The target is a sigma-70 family RNA polymerase sigma factor from a Saprospiraceae bacterium, possibly a single domain of it: MQFGTFDQFYEATWSGLRGFLRSRGVHPDFLDDLLQESYLRFLAKPPRGKHFNQKKAYLYQIAIRIQIDQARRENFPRTQTSDYSPELEGQLQAKLDWSYLLNQLSEKECNLLWLAYAEEFSHEEISKIMGLQRSSIKVLLYRIKSKLKHYLE

The starting design is a 65-residue minibinder: MELLKRMVREAAANPDNLTSDDLQLAQVALMFYGDPDSPMGEPDEEVLELIAAARRIVRRYIESN

Co-folded model of the target and the binder:
Amino acid sequence: MQFGTFDQFYEATWSGLRGFLRSRGVHPDFLDDLLQESYLRFLAKPPRGKHFNQKKAYLYQIAIRIQIDQARRENFPRTQTSDYSPELEGQLQAKLDWSYLLNQLSEKECNLLWLAYAEEFSHEEISKIMGLQRSSIKVLLYRIKSKLKHYLE
Amino acid sequence: MELLKRMVREAAANPDNLTSDDLQLAQVALMFYGDPDSPMGEPDEEVLELIAAARRIVRRYIESN
């Protein structure tokens, strides 16, 4: 039995999961509790025989489920508090243009970009995490690319 | 698109002060240039270096936040 395997998994995954939950609009005051519950549920029913990224995808599924259940119980619209502060003046106009374009993306689209390009999950793993058809992932990414390309032209 | 490349390179050169906008720029760069499911021609050395820089931004941001 590999003692300490969970500690290695936790150390390898917690910062990415925290960043993902922030990208979904989870308020910073609730992130640690949501992380803790996610890992407790992961330990209660750990996936067996899966590779690292498959285990990680399962962890992300748990975290999304907890967030959704908590939002339903609270009966409040989620409010994302940005930690924006003015950037350096040297690149301010360019960053404002990009900030505006990126604000055109929905939460679902931002989550998809995080899972695909920050975490490098496969489309199969993304489909399981988000509860979507695998074939839809390619179409959704293409639509995001087309939307952003339109603004860049 | 040249502005995107320039901003990614600048962010990669200053890894200690990465912002969420830098992360999103890196993700967008990876979507346009590094997407394995998009039809694309063979990337030249400039594009490969851009992809590597964007991946370094992502990795550094996650480690720092």
């Amino acid at each position: 039995m590999q003692f300490g395997t969970f500690d290695q998994f936790y150390e390898a995954t917690w910062s990415g999961l925290r960043g993902f939950l922030r990208s979904r609009g989870v308020h910073p005051d609730f992130l640690d509790d949501l992380l803790q519950e996610s890992y407790l549920r992961f330990l209660a029913k750990p996936p067996r025989g899966k590779h690292f990224n498959q285990k990680k995808a399962y962890l992300y599924q748990i975290a999304i489920r907890i967030q959704i259940d908590q939002a339903r119980r609270e009966n409040f619209p989620r409010t994302q508090t940005s930690d924006y502060s003015p950037e350096l003046e040297g690149q301010l106009q360019a960053k404002l243009d990009w900030s505006y374009l990126l604000n055109q993306l929905s939460e679902k689209e931002c989550n998809l970009l995080w899972l695909a390009y920050a975490e490098e999950f496969s489309h199969e793993e993304i489909s399981k995490i988000m509860g979507l058809q695998r074939s839809s992932i390619k179409v959704l990414l293409y639509r995001i690319k087309s939307k952003l390309k339109h603004y860049l032209e | 698109m040249e502005l995107l490349k320039r901003m990614v390179r600048e962010a990669a050169a200053n890894p200690d002060n990465l912002t969420s906008d830098d992360l999103q720029l890196a993700q967008v760069a990876l979507m346009f240039y590094g997407d394995p499911d998009s039809p694309m021609g063979e990337p030249d050395e400039e594009v490969l270096e851009l992809i590597a820089a964007a991946r370094r931004i992502v990795r550094r941001y996650i480690e720092s936040n």

The site is mostly helical. The binder's second helix lies across a hydrophobic stretch of the target formed by W98, L102, L113, W114, Y117 and L148, with the charged K95, E120 and K145 nearby. Its first helix meets target W98, and its third reaches past target A118 toward S15 and R18. Every structure and binding effect described here is computed, not measured. Each variant is built on, and compared with, the best design so far, called the template.

## Variant 1: E10V

E10V, in the binder's first helix, leaves predicted binding about the same. Neither glutamate nor valine holds a steady contact with the target, so removing the charge has little to disturb.

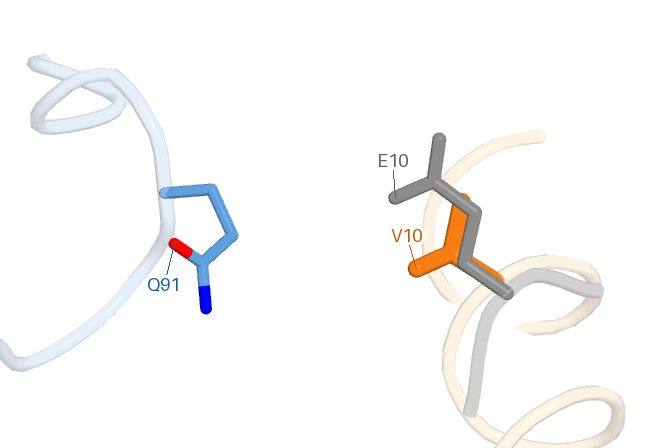
E10V near target Q91, with the old side chain gray, the new one orange and target residues blue. Each close-up shows one of several predicted models, with close polar atoms joined by dashes; a bond that most other predictions lack is treated as absent in the text.

## Variant 2: L4Q and D37T

Together, L4Q and D37T bring a large predicted loss. In the template, first-helix L4 rests against target W98, while loop residue D37 only grazes target K138. The variant has no reliable modelled placement. A polar glutamine may be a poor partner for the tryptophan ring, but either swap could be responsible.

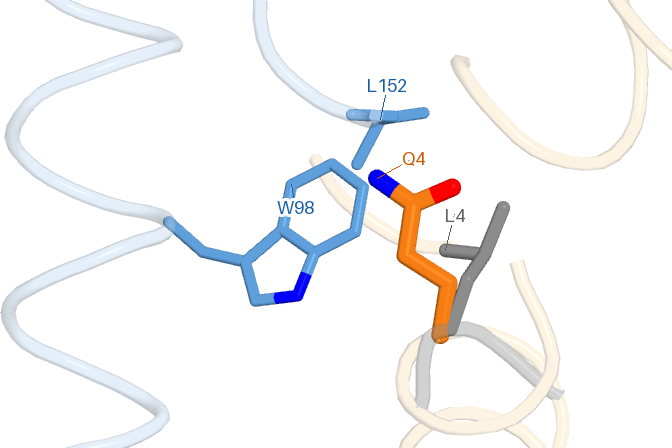
L4Q, laid onto the template's pose, with target W98 and L152.

## Variant 3: E10I

With E10I, the score is essentially level. Isoleucine brushes target Q91, where glutamate had no lasting contact. As with valine, a hydrophobic side chain seems to find little to bury itself against here.

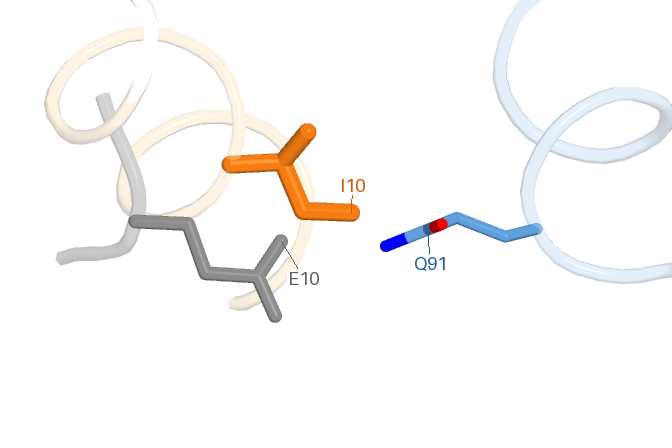
E10I beside target Q91.

## Variant 4: Q27I

Q27I is predicted to improve binding. In the second helix, glutamine lay against target L113 and Y117; isoleucine keeps L113 and reaches W114 and A118. These neighbors are largely nonpolar, so a branched hydrocarbon probably suits them better than an amide that needs hydrogen-bond partners. Target Y117 now meets binder D35 in place of L30. Q27I enters the template.

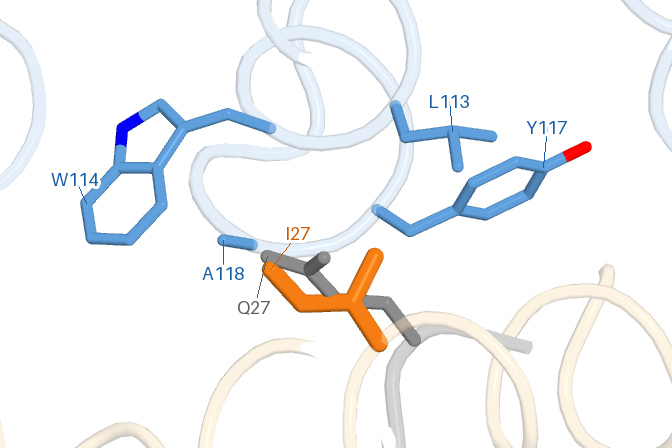
Q27I among target L113, W114, Y117 and A118.

## Variant 5: N65D

At the binder's C-terminus, N65D makes no appreciable predicted difference. Asparagine made a backbone hydrogen bond to target R18 and both bonded to and leaned on target R22. Aspartate forms a salt bridge with R18, while binder S64 picks up a backbone hydrogen bond to R22. The exchange appears about even, and N65 stays.

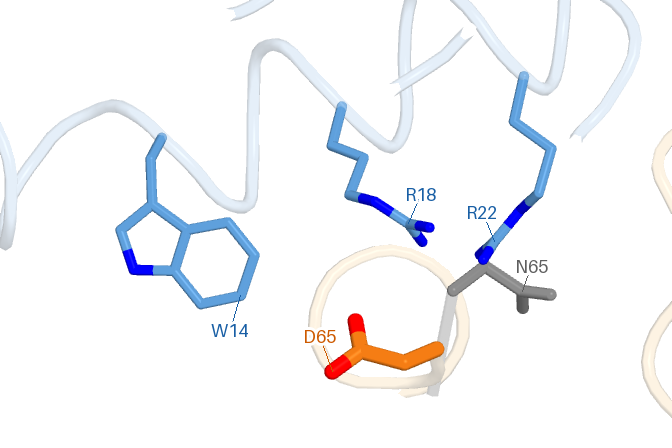
N65D with target W14, R18 and R22.

## Variant 6: M1I and L23W

The pair M1I and L23W is far inferior by the score. Binder M1 had touched target L152, and second-helix L23 had sat against target W114. The variant cannot be placed with confidence, so its contacts are unknown. Tryptophan may be too bulky beside W114, though its effect cannot be separated from that of M1I.

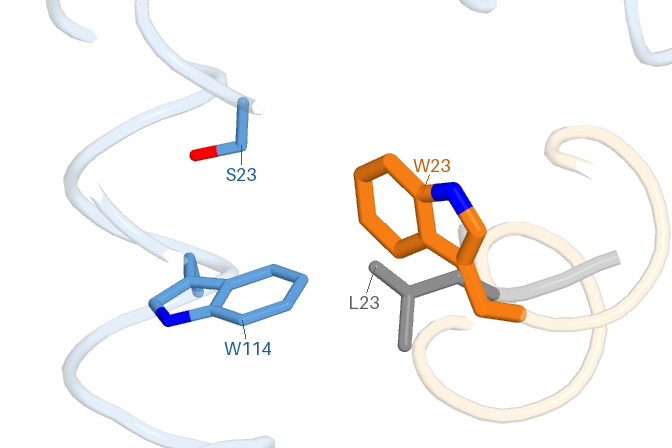
L23W near target S23 and W114.

## Variant 7: D35T

D35T is predicted to impair binding. From the loop after the second helix, aspartate hydrogen-bonds to target Y117 and nestles against it. Threonine only skims Y117 and target K145. Its hydroxyl seems a poor substitute for a carboxylate, which is a strong acceptor for tyrosine's hydrogen bond.

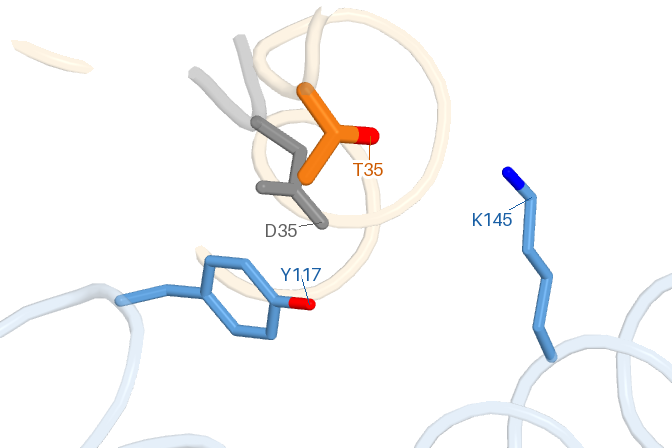
D35T beside target Y117 and K145.

## Variant 8: L23V

L23V gives a large predicted gain. Valine lies against target W114 just as leucine did, and the contacts change elsewhere. Binder S20 now meets target S23, and binder Y61 hydrogen-bonds to that serine's backbone. Binder D21 trades its hydrogen bond with target S99 for contact with L102, and binder V28 leaves target W98. The smaller side chain plausibly lets the helices settle closer to target S23. L23V is carried forward.

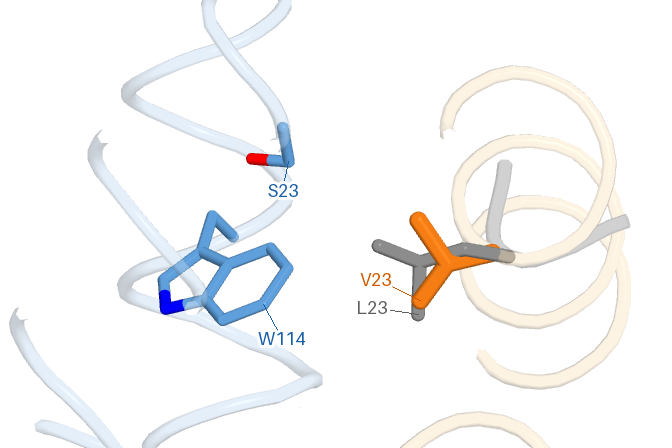
L23V with target S23 and W114.

## Variant 9: L3M and M31A

Combining L3M with M31A leaves the modelled interaction about as strong as before. In the first helix, methionine rests on target A94 and W98, which leucine scarcely reached. In the second, alanine gives up M31's contacts with target L113 and I144, keeps Y117 and K145, and adds a backbone hydrogen bond to K145. Both swaps may be neutral, or they may cancel. Neither is kept.

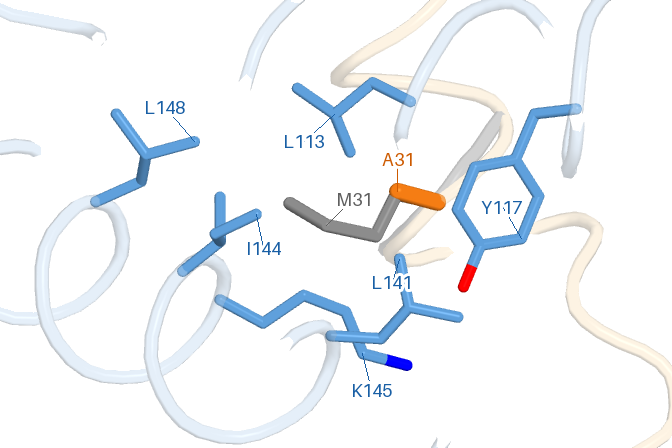
M31A with target L113, Y117, L141, I144, K145 and L148.

## Variant 10: R6Y

R6Y yields neither a predicted gain nor a loss of any note. This first-helix arginine grazes target A94, and tyrosine grazes Q91 instead. The position seems too peripheral for an aromatic ring to find useful packing.

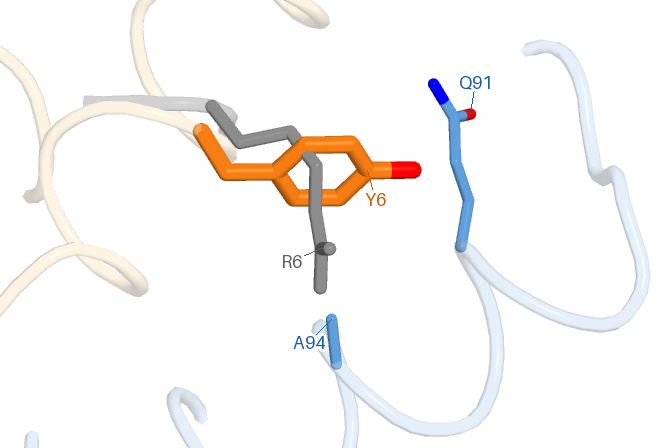
R6Y near target Q91 and A94.

## Variant 11: N65W

The modelled interaction gets weaker with N65W. The terminal residue's backbone hydrogen bond moves from target R22 to R18, and the large ring gains no packing. The contacts do not fully explain the loss, though a small polar residue, whether asparagine or aspartate, may be easier to accommodate beside these arginines.

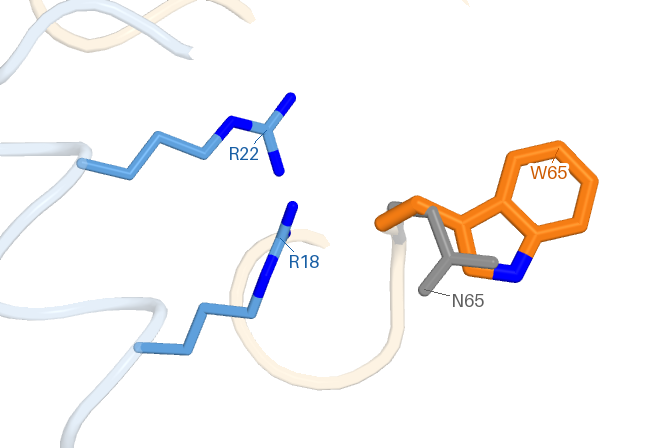
N65W with target R18 and R22.

## Variant 12: Y61Q

Y61Q is predicted to diminish binding. The third-helix tyrosine covers target G19, R22 and S23, hydrogen-bonding to R22 and to the backbone of S23. Glutamine loses all this and merely brushes target W114. Binder S20 and V23 also part from target S23 and W114, and new contacts with target S15, W98 and S99 do not make up for it. The ring appears to brace this end of the interface.

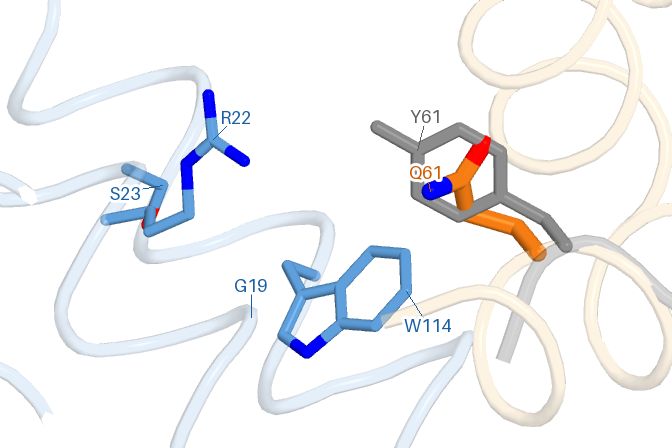
Y61Q with target G19, R22, S23 and W114.

## Variant 13: Q24V

A large predicted loss follows Q24V, in the second helix. Valine touches target L102 as glutamine did, and binder D21 regains target S99. However, binder S20 leaves target S23, and binder Y61 loses its contact with G19 and its backbone hydrogen bond to R22. Perhaps a short, branched side chain fills this space poorly and lets the binder shift.

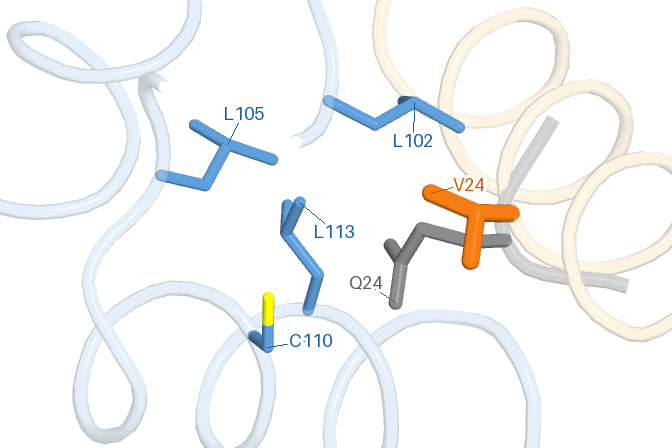
Q24V among target L102, L105, C110 and L113.

## Variant 14: R6L and D35N

R6L with D35N is predicted to impair binding severely. Position 6 gives up only a glancing contact with target A94. D35, which in this template both bonds to target Y117 and forms a salt bridge with K145, becomes an asparagine with no steady contact. Contacts with target G19, S23 and L102 also lapse. The missing negative charge is the likelier cause, in line with D35T, but R6L may contribute.

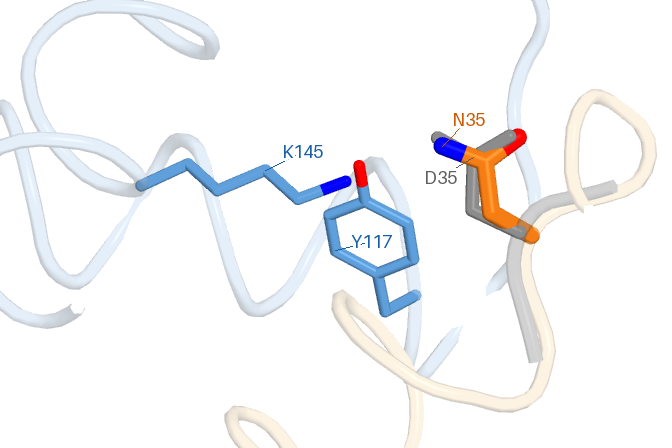
D35N beside target Y117 and K145.

## Variant 15: Y61M

With Y61M, the modelled interaction gets much weaker. Methionine still touches target R22 but loses tyrosine's hydrogen bonds and its cover of G19 and S23. Binder S20 again leaves target S23. Hydrophobicity alone seems insufficient, since neither methionine nor glutamine supplies a flat ring tipped with a hydroxyl.

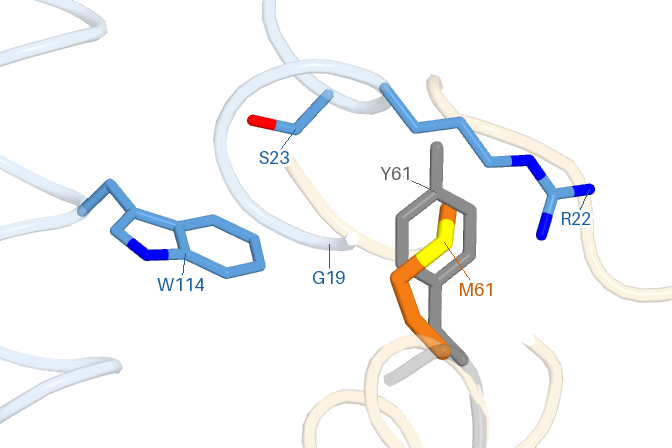
Y61M with target G19, R22, S23 and W114.

## Variant 16: D21E

D21E, early in the second helix, is on a par with the template by the score. Glutamate retains contact with target L102 but brings its negative charge near target D83, and binder I62 loses touch with target G16. Any repulsion appears mild, and the extra length brings no evident benefit.

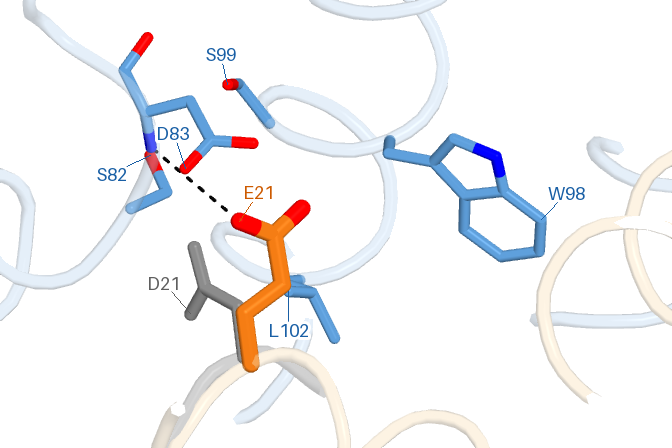
D21E with target S82, D83, W98, S99 and L102.

## Variant 17: D35V and Y61H

Pairing D35V with Y61H is predicted to diminish binding sharply. Valine holds neither of aspartate's partners, target Y117 and K145. Histidine turns to target W114, leaving G19, R22 and S23. Binder S20 and V23 lose their contacts too, while D21 moves toward target S99 and R55 bonds to the backbone of target Y117. Both swaps remove polar anchors, and their shares of the loss are unknown.

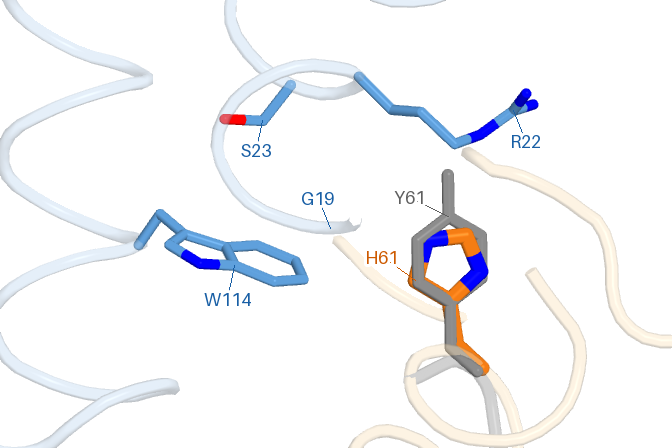
Y61H with target G19, R22, S23 and W114.

## Variant 18: Q24F and M31S

Q24F with M31S is superior by the score. Where glutamine met only target L102, phenylalanine also reaches C110, L113 and W114, apparently filling a hydrophobic pocket that valine could not. Serine, like the earlier alanine, releases target L113 and I144, keeps Y117 and K145, and makes a backbone hydrogen bond to K145. Binder D21 and V28 regain target S99 and W98, while binder L4 and F32 lose W98 and L152. The ring is a plausible source of the gain, but neither swap is tested alone. Both enter the template.

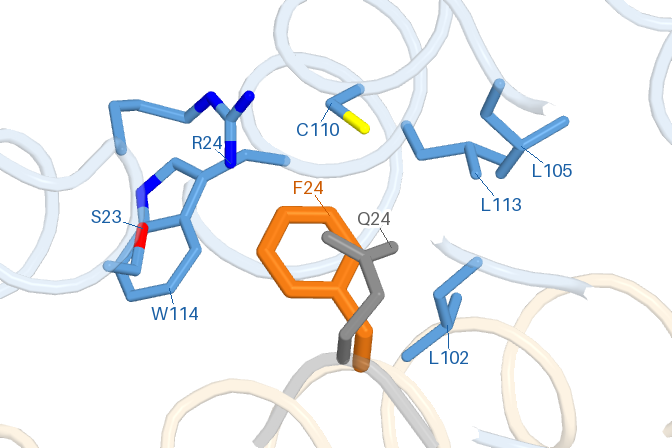
Q24F with target S23, R24, L102, L105, C110, L113 and W114.

## The final design

The best design carries L23V, Q24F, Q27I and M31S. It is far superior to the start by the score, and its interface is modelled with confidence. Its sequence is: MELLKRMVREAAANPDNLTSDDVFLAIVALSFYGDPDSPMGEPDEEVLELIAAARRIVRRYIESN

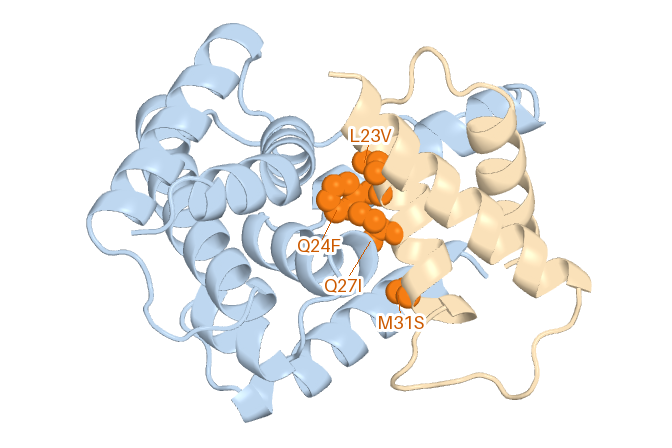
The final complex, with the target pale blue, the binder pale orange and side chains that differ from the start as orange spheres.

## What this target wants

The predictions favor a second helix with carefully sized hydrophobic side chains: compact valine at binder position 23 against target W114, isoleucine at 27 against L113, W114 and A118, and probably an aromatic ring at 24 reaching L102 and C110. Binder M7, L25, V28 and F32 extend this packing over target W98 and L148, although they are never varied. Position 31 can apparently be small, judging from paired swaps.

On either side, the predictions favor specific polar anchors. Aspartate at 35 serves target Y117 and K145, and tyrosine at 61 combines packing and hydrogen bonding along target G19, R22 and S23. Every variant replacing either is a predicted loss. The salt bridge from binder R55 to target E120 is present at both start and finish, but its value is untested.

The predictions argue against valine at 24 and tryptophan at 65 and, less certainly, against tryptophan at 23 or glutamine at 4. Extra hydrophobic character at the peripheral positions 6 and 10 offers no predicted benefit. Nonpolar side chains are favored where they fit the target's hydrophobic surface and leave the flanking anchors in place.